User: The target is a CVNH domain-containing protein: MRIALLLALGCATPAAADVWTFETPSENIQCVVGMGHDSSDLECTIIERHGPPAAARPAGCTSDWGHTFLMYDRGPVRMSCAPVNAGRGGFDRADYGVTGEFGGFTCHSSREGLECRNLDGHGFFLSRARQTVF
The starting design is an 87-residue minibinder: MSEEERERRREEAREQFAADVEDVLEIRRSFLETGDLSPEQEEKLEEIVRYLAENADFATDEEQRRNQALVEVIAKLMKEQRFRRQQ
Where do they meet?

Advisor: Binder helices 1 and 3 lie across the target's strands and neighboring loops. The target offers hydrophobic side chains, including Val19, Val32 and Leu70, beside the acidic Asp18, Asp41 and Glu43. All structures and binding effects here are model predictions, so experiments might show something different.

User: Estimate whether Arg66Leu in the binder improves, impairs, or maintains binding.

Advisor: It likely impairs binding, so the starting design remains our reference, the best so far and the basis for each new step. Arg66, on helix 3, forms a salt bridge with target Asp18. Leucine only grazes target Val19, and the binder shifts, suggesting that the charge pair helps position it.

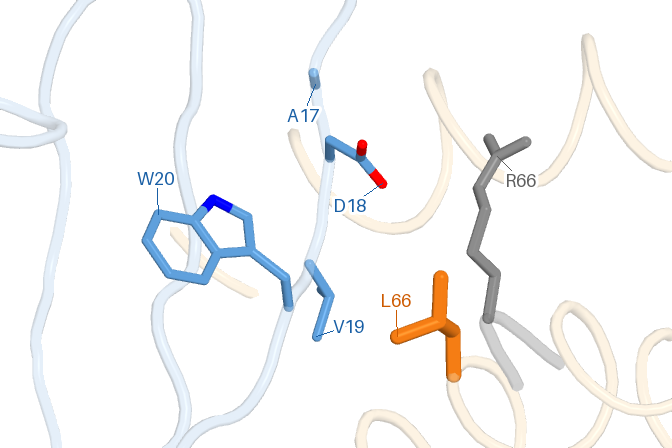
Arg66Leu, with the old side chain gray, the new one orange, and target Ala17, Asp18, Val19 and Trp20 blue. Dashes in these pictures mark polar contacts in a single prediction; the text counts only contacts that most of the models share.

User: Is binding preserved, improved, or reduced following Glu80Gln?

Advisor: It is predicted to be preserved, and the reference stays. Glu80 on helix 3 rests against target Ala82, while glutamine just brushes target Ala82 and Glu43. The negative charge seems to contribute little.

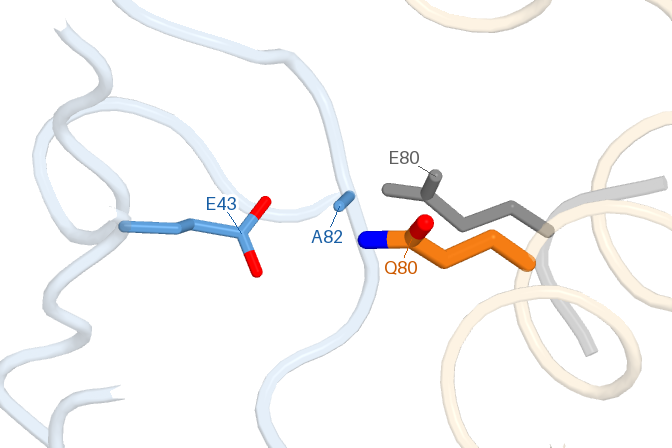
Glu80Gln beside target Glu43 and Ala82.

User: Is Phe17Met likely to make the binder stickier toward the target?

Advisor: Yes, likely much stickier, and this becomes the reference. Phe17 on helix 1 hardly reaches target Ala17 and Asp18, and methionine has no lasting target contact. Elsewhere, binder Leu70 and Glu72 gain packing against target Val19 and Phe91, respectively, while binder Val21 and Glu22 lose some contacts. The helices may settle differently, but the contacts do not explain so large a gain.

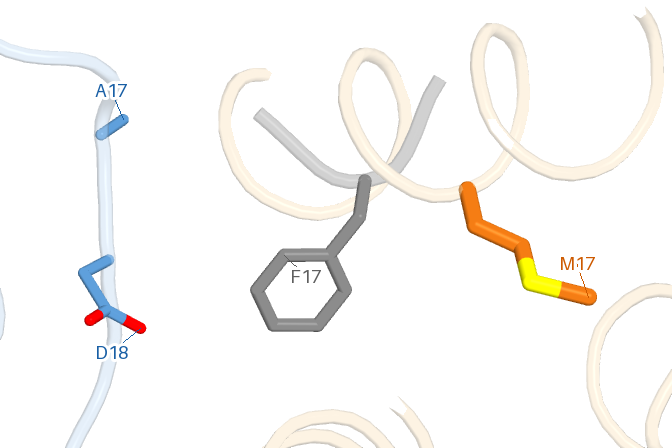
Phe17Met with target Ala17 and Asp18.

User: Estimate whether Phe83Val improves, impairs, or maintains binding.

Advisor: It likely maintains binding, and the reference keeps phenylalanine. Phe83 on helix 3 lies against target Ser63 and Pro83. Valine retains only Pro83, so the ring's extra reach appears dispensable.

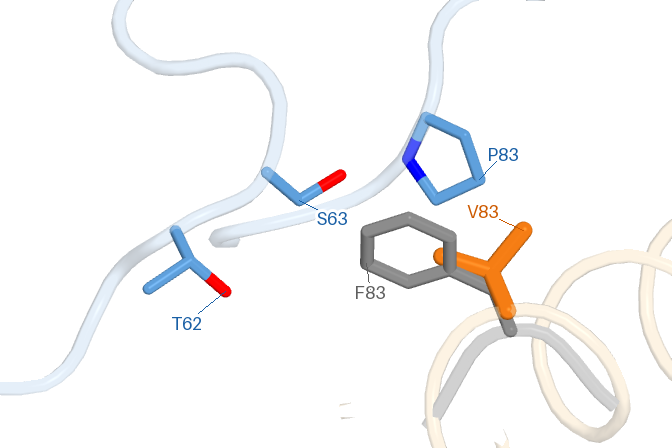
Phe83Val near target Thr62, Ser63 and Pro83.

User: Is binding preserved, improved, or reduced following Leu32Phe?

Advisor: The prediction is improved binding, so Phe32 is carried forward. Leucine at this helix 1 position contacts target Leu70, whereas phenylalanine also covers target Asp41, Glu43 and Tyr72. The broad ring probably fits this strand surface more fully. Binder Arg28 also gains packing and a backbone hydrogen bond with target Val32.

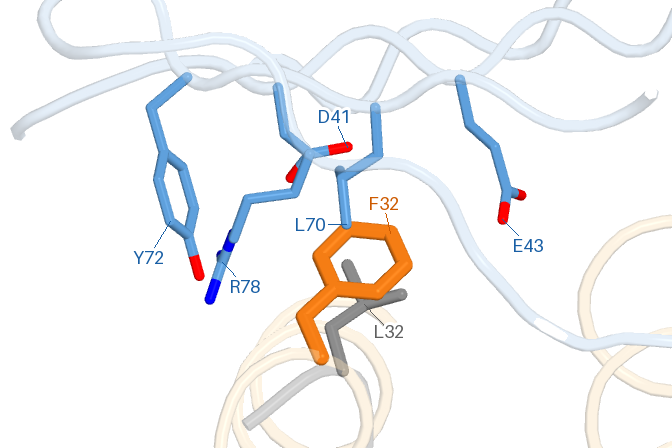
Leu32Phe among target Asp41, Glu43, Leu70, Tyr72 and Arg78.

User: Is Ala69Ile likely to make the binder stickier?

Advisor: No, likely less sticky, so alanine stays. Ala69 on helix 3 sits against target Val19, and isoleucine extends to target Trp20 and Thr21 as well. However, binder Arg28 loses its hold on target Val32. Isoleucine branches close to the backbone, which may force an awkward fit.

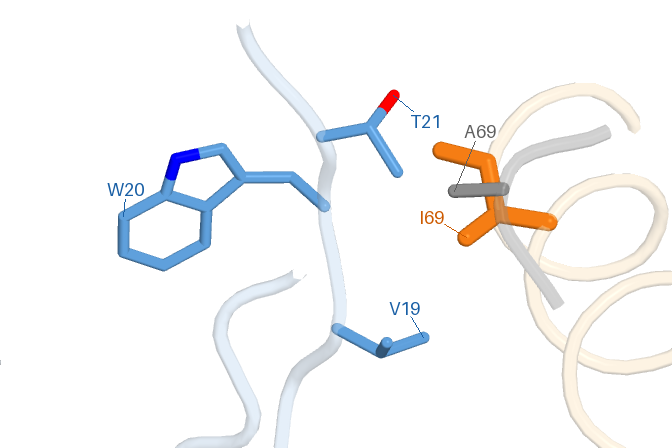
Ala69Ile beside target Val19, Trp20 and Thr21.

User: Estimate whether Arg10Lys, Gln68Lys and Glu72Pro together improve, impair, or maintain binding.

Advisor: They likely improve it, and all three enter the reference. Before and after, position 10 on helix 1 has no stable target contact, and position 68 on helix 3 only skims target Gly90. Nearby, Pro72 keeps glutamate's packing against target Phe91 but gives up target Gly87 and a hydrogen bond to the Arg88 backbone.

Binder Arg65 gains a salt bridge to target Asp18 and a hydrogen bond to the target's Val19 backbone, although binder Glu62 brings a like charge near that aspartate. Proline can bend a helix and might reposition this one, but no single mutation can be credited.

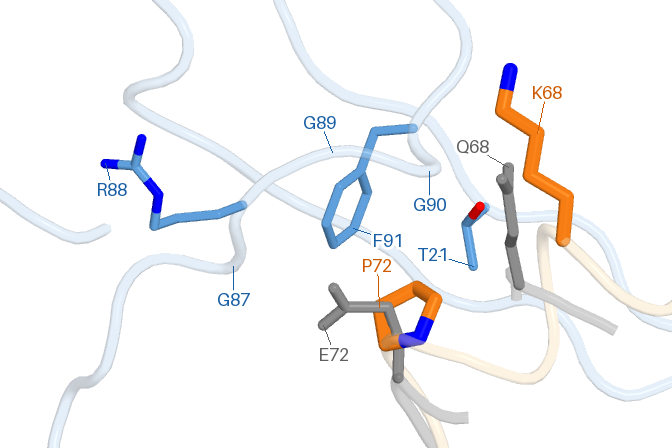
Glu72Pro and Gln68Lys with target Thr21 and Gly87 through Phe91.

User: Is binding preserved, improved, or reduced following Arg28Tyr?

Advisor: It is predicted to be greatly reduced, so arginine stays. From helix 1, Arg28 forms a salt bridge with target Asp41 and a hydrogen bond to the target's Val32 backbone. Tyrosine still touches Val32 and hydrogen-bonds to target Glu43, but loses both original polar links. This acidic patch appears to favor a positive charge.

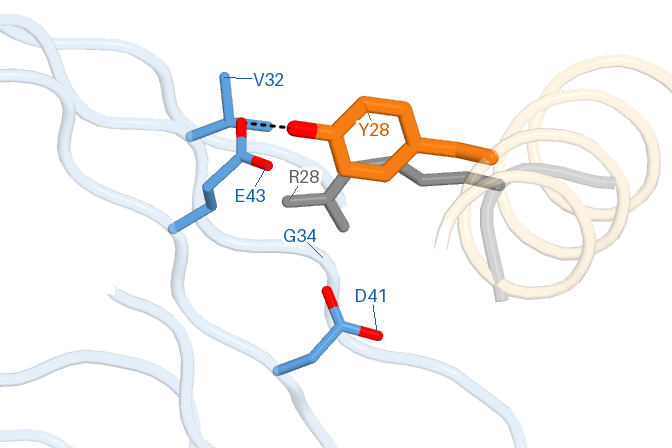
Arg28Tyr among target Val32, Gly34, Asp41 and Glu43.

User: Is Glu22Tyr likely to make the binder stickier?

Advisor: No, likely unchanged, and the reference stands. Glu22 on helix 1 touches and hydrogen-bonds to target His37. Tyrosine loses the bond but lies against both His37 and target Ala17, possibly an even trade.

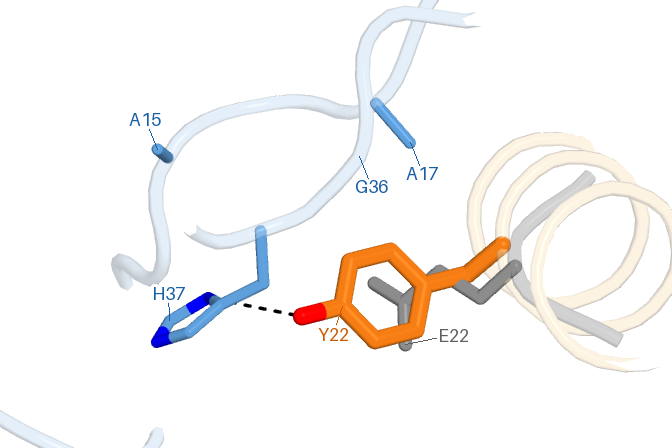
Glu22Tyr near target Ala15, Ala17, Gly36 and His37.

User: Estimate whether Ala69Met improves, impairs, or maintains binding.

Advisor: It likely maintains binding and is not adopted. Methionine exchanges alanine's contact with target Val19 for Trp20 and Thr21, while binder Pro72 loses target Phe91. Size alone therefore seems not to explain the isoleucine result, and a flexible, unbranched chain may be easier to accommodate.

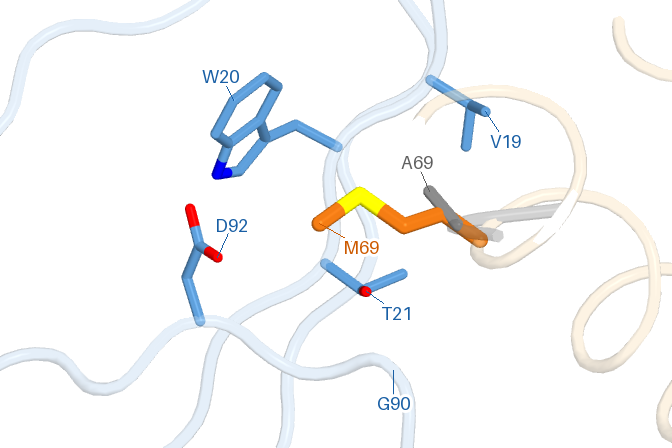
Ala69Met with target Val19, Trp20, Thr21, Gly90 and Asp92.

User: Is binding preserved, improved, or reduced following Phe32Tyr?

Advisor: It is expected to be preserved, and Phe32 remains. Both rings cover target Asp41, Glu43 and Leu70, and the added hydroxyl finds no hydrogen bond with the target.

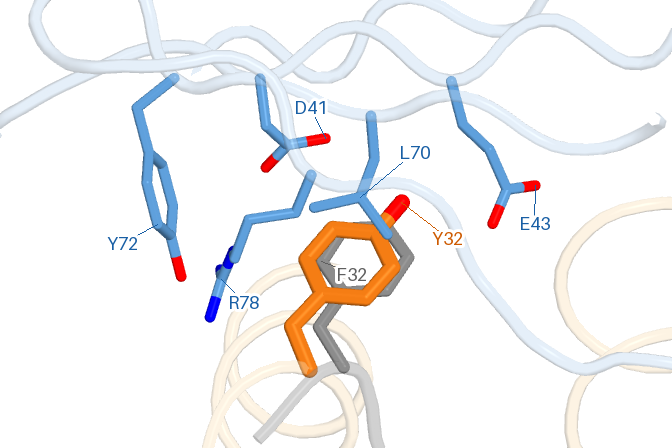
Phe32Tyr among target Asp41, Glu43, Leu70, Tyr72 and Arg78.

User: Is Leu25Met likely to make the binder stickier?

Advisor: No, likely less sticky, so leucine stays. Leu25 on helix 1 rests on target Gly34, while methionine contacts target Val19 instead. Glycine leaves the backbone accessible, and leucine may cover that spot more snugly.

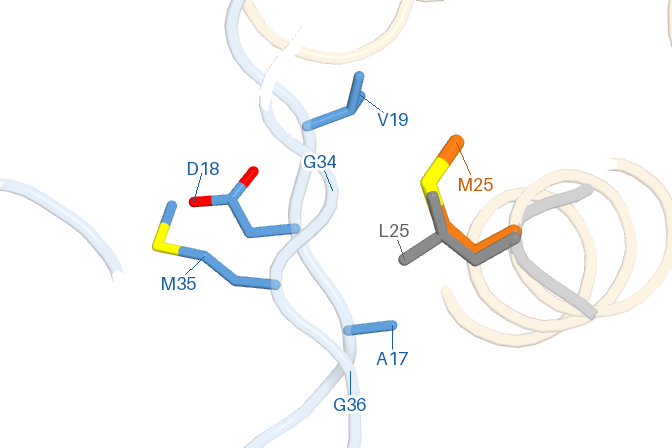
Leu25Met with target Ala17 through Val19 and Gly34 through Gly36.

User: Estimate whether Val21Leu, Leu25Phe and Lys79Tyr together improve, impair, or maintain binding.

Advisor: They likely impair it severely, and none is kept. On helix 1, Leu21 adds target Val19 to valine's contacts with Ala17 and Asp18, and Phe25 spreads beyond target Gly34 to Met35, Gly36 and Asp41. On helix 3, Tyr79 trades target Asn85 for Ser63, Cys81, Ala82 and Pro83.

The binder shifts, separating its Glu22 from target His37 and loosening its Arg28 from target Val32. The combined bulk may unseat it, though the individual effects cannot be separated.

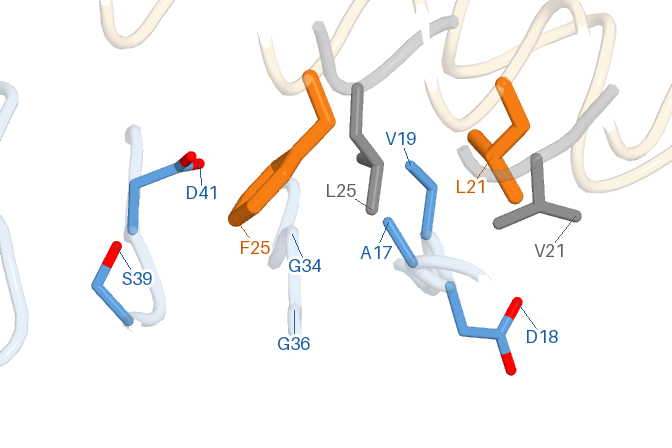
Leu25Phe and Val21Leu near target Ala17, Asp18, Val19, Gly34, Gly36 and Asp41.

User: Is binding preserved, improved, or reduced following Glu22His?

Advisor: Predicted binding is preserved, leaving the reference as it is. Histidine gives up glutamate's contacts with target His37 and only grazes target Ala17. As with tyrosine, the hydrogen bond seems expendable.

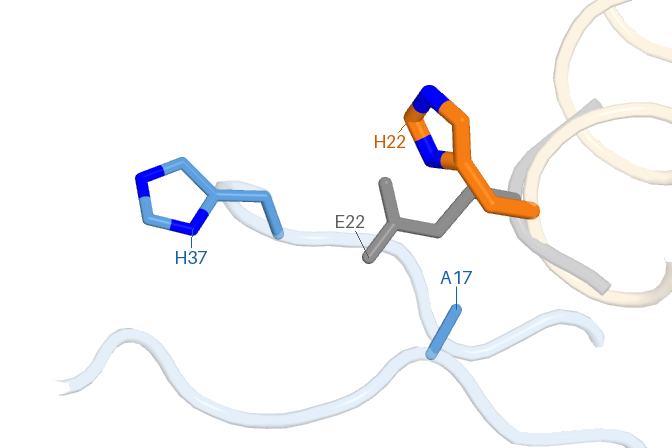
Glu22His beside target Ala17 and His37.

User: Is Glu33Ser likely to make the binder stickier?

Advisor: No, likely unchanged, so Glu33 remains. This helix 1 glutamate hydrogen-bonds to target Tyr72 and forms a salt bridge with target Arg78, whereas serine makes no persistent contact. Those bonds may barely repay the cost of displacing water.

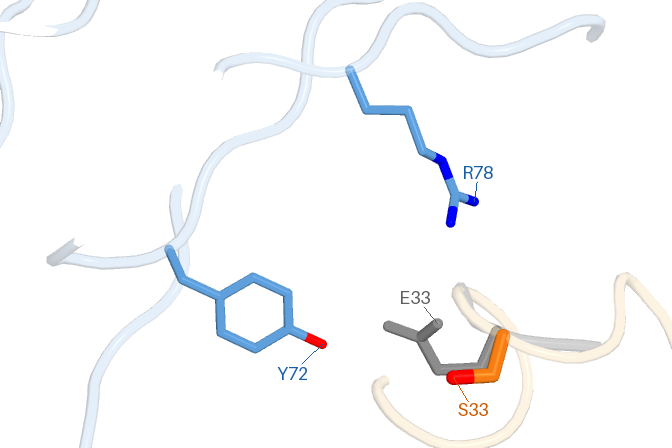
Glu33Ser with target Tyr72 and Arg78.

User: Estimate whether Phe32Gln, Arg65Trp and Lys76Tyr together improve, impair, or maintain binding.

Advisor: They likely impair it greatly, and the reference stands. In the reference, Phe32 covers target Asp41, Glu43 and Leu70. On helix 3, Arg65 engages target Asp18, Val19 and Trp20, while Lys76 lightly touches target Glu43 and Thr45. The variant cannot be placed reliably, so its contacts are unknown. Losing both a packing ring and a salt bridge is a plausible cause, but no mutation is isolated.

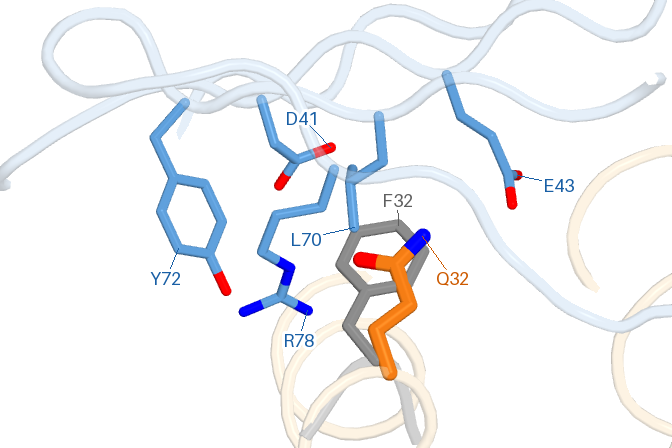
Phe32Gln, with the variant laid onto the reference's pose, near target Asp41, Glu43, Leu70, Tyr72 and Arg78.

User: Is binding preserved, improved, or reduced following Phe32Trp?

Advisor: It is modelled as preserved, and phenylalanine stays. Tryptophan retains the ring's contacts, adds target Tyr72, and hydrogen-bonds through its backbone to target Arg78. Binder Arg28 loses packing against target Val32, which may offset those gains.

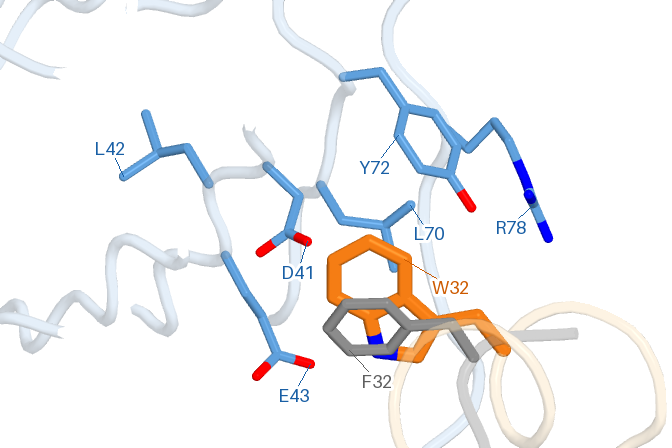
Phe32Trp among target Asp41, Glu43, Leu70, Tyr72 and Arg78.

User: Is Arg29His likely to make the binder stickier?

Advisor: No, likely unchanged, so Arg29 remains. Histidine at this helix 1 position keeps contact with target Tyr72 but loses arginine's hydrogen bonds to target Ser39 and salt bridge to target Asp41. Binder Arg28 still pairs with that aspartate, perhaps making another positive charge redundant.

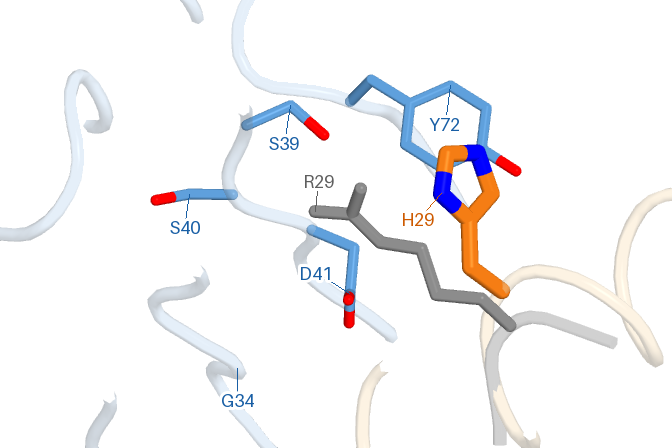
Arg29His near target Gly34, Ser39, Ser40, Asp41 and Tyr72.

User: Which design comes out best overall?

Advisor: The best carries Arg10Lys, Phe17Met, Leu32Phe, Gln68Lys and Glu72Pro: MSEEERERRKEEAREQMAADVEDVLEIRRSFFETGDLSPEQEEKLEEIVRYLAENADFATDEEQRRNKALVPVIAKLMKEQRFRRQQ
It is predicted to bind far better than the starting design, and its interface is modelled with confidence.

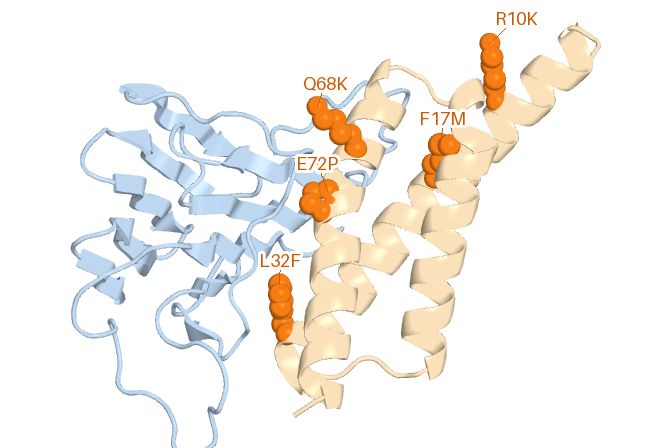
The final complex, with the target pale blue, the binder pale orange, and side chains that differ from the start as orange spheres.

User: What does this target want from a binder?

Advisor: On binder helix 1, the predictions favor arginine at 28 to reach target Asp41 and Val32, leucine at 25 over target Gly34, and an aromatic ring at 32 beside target Leu70, where phenylalanine, tyrosine and tryptophan do about equally well. They strongly prefer methionine to phenylalanine at 17, apparently for indirect reasons.

On helix 3, they favor arginine over leucine at 66, near target Asp18, and alanine or methionine over isoleucine at 69. Pro72 with Lys10 and Lys68 is supported only as a set, and Arg65 looks useful but is never changed alone. Binder positions 22, 29, 33, 80 and 83 tolerate the replacements tried.

The predictions argue against trading Arg28 for a neutral ring, adding bulk at 21, 25 and 79 together, or replacing Phe32, Arg65 and Lys76 at once. Extra contacts appear to be worth little when they disturb how the helices sit on the target's strands.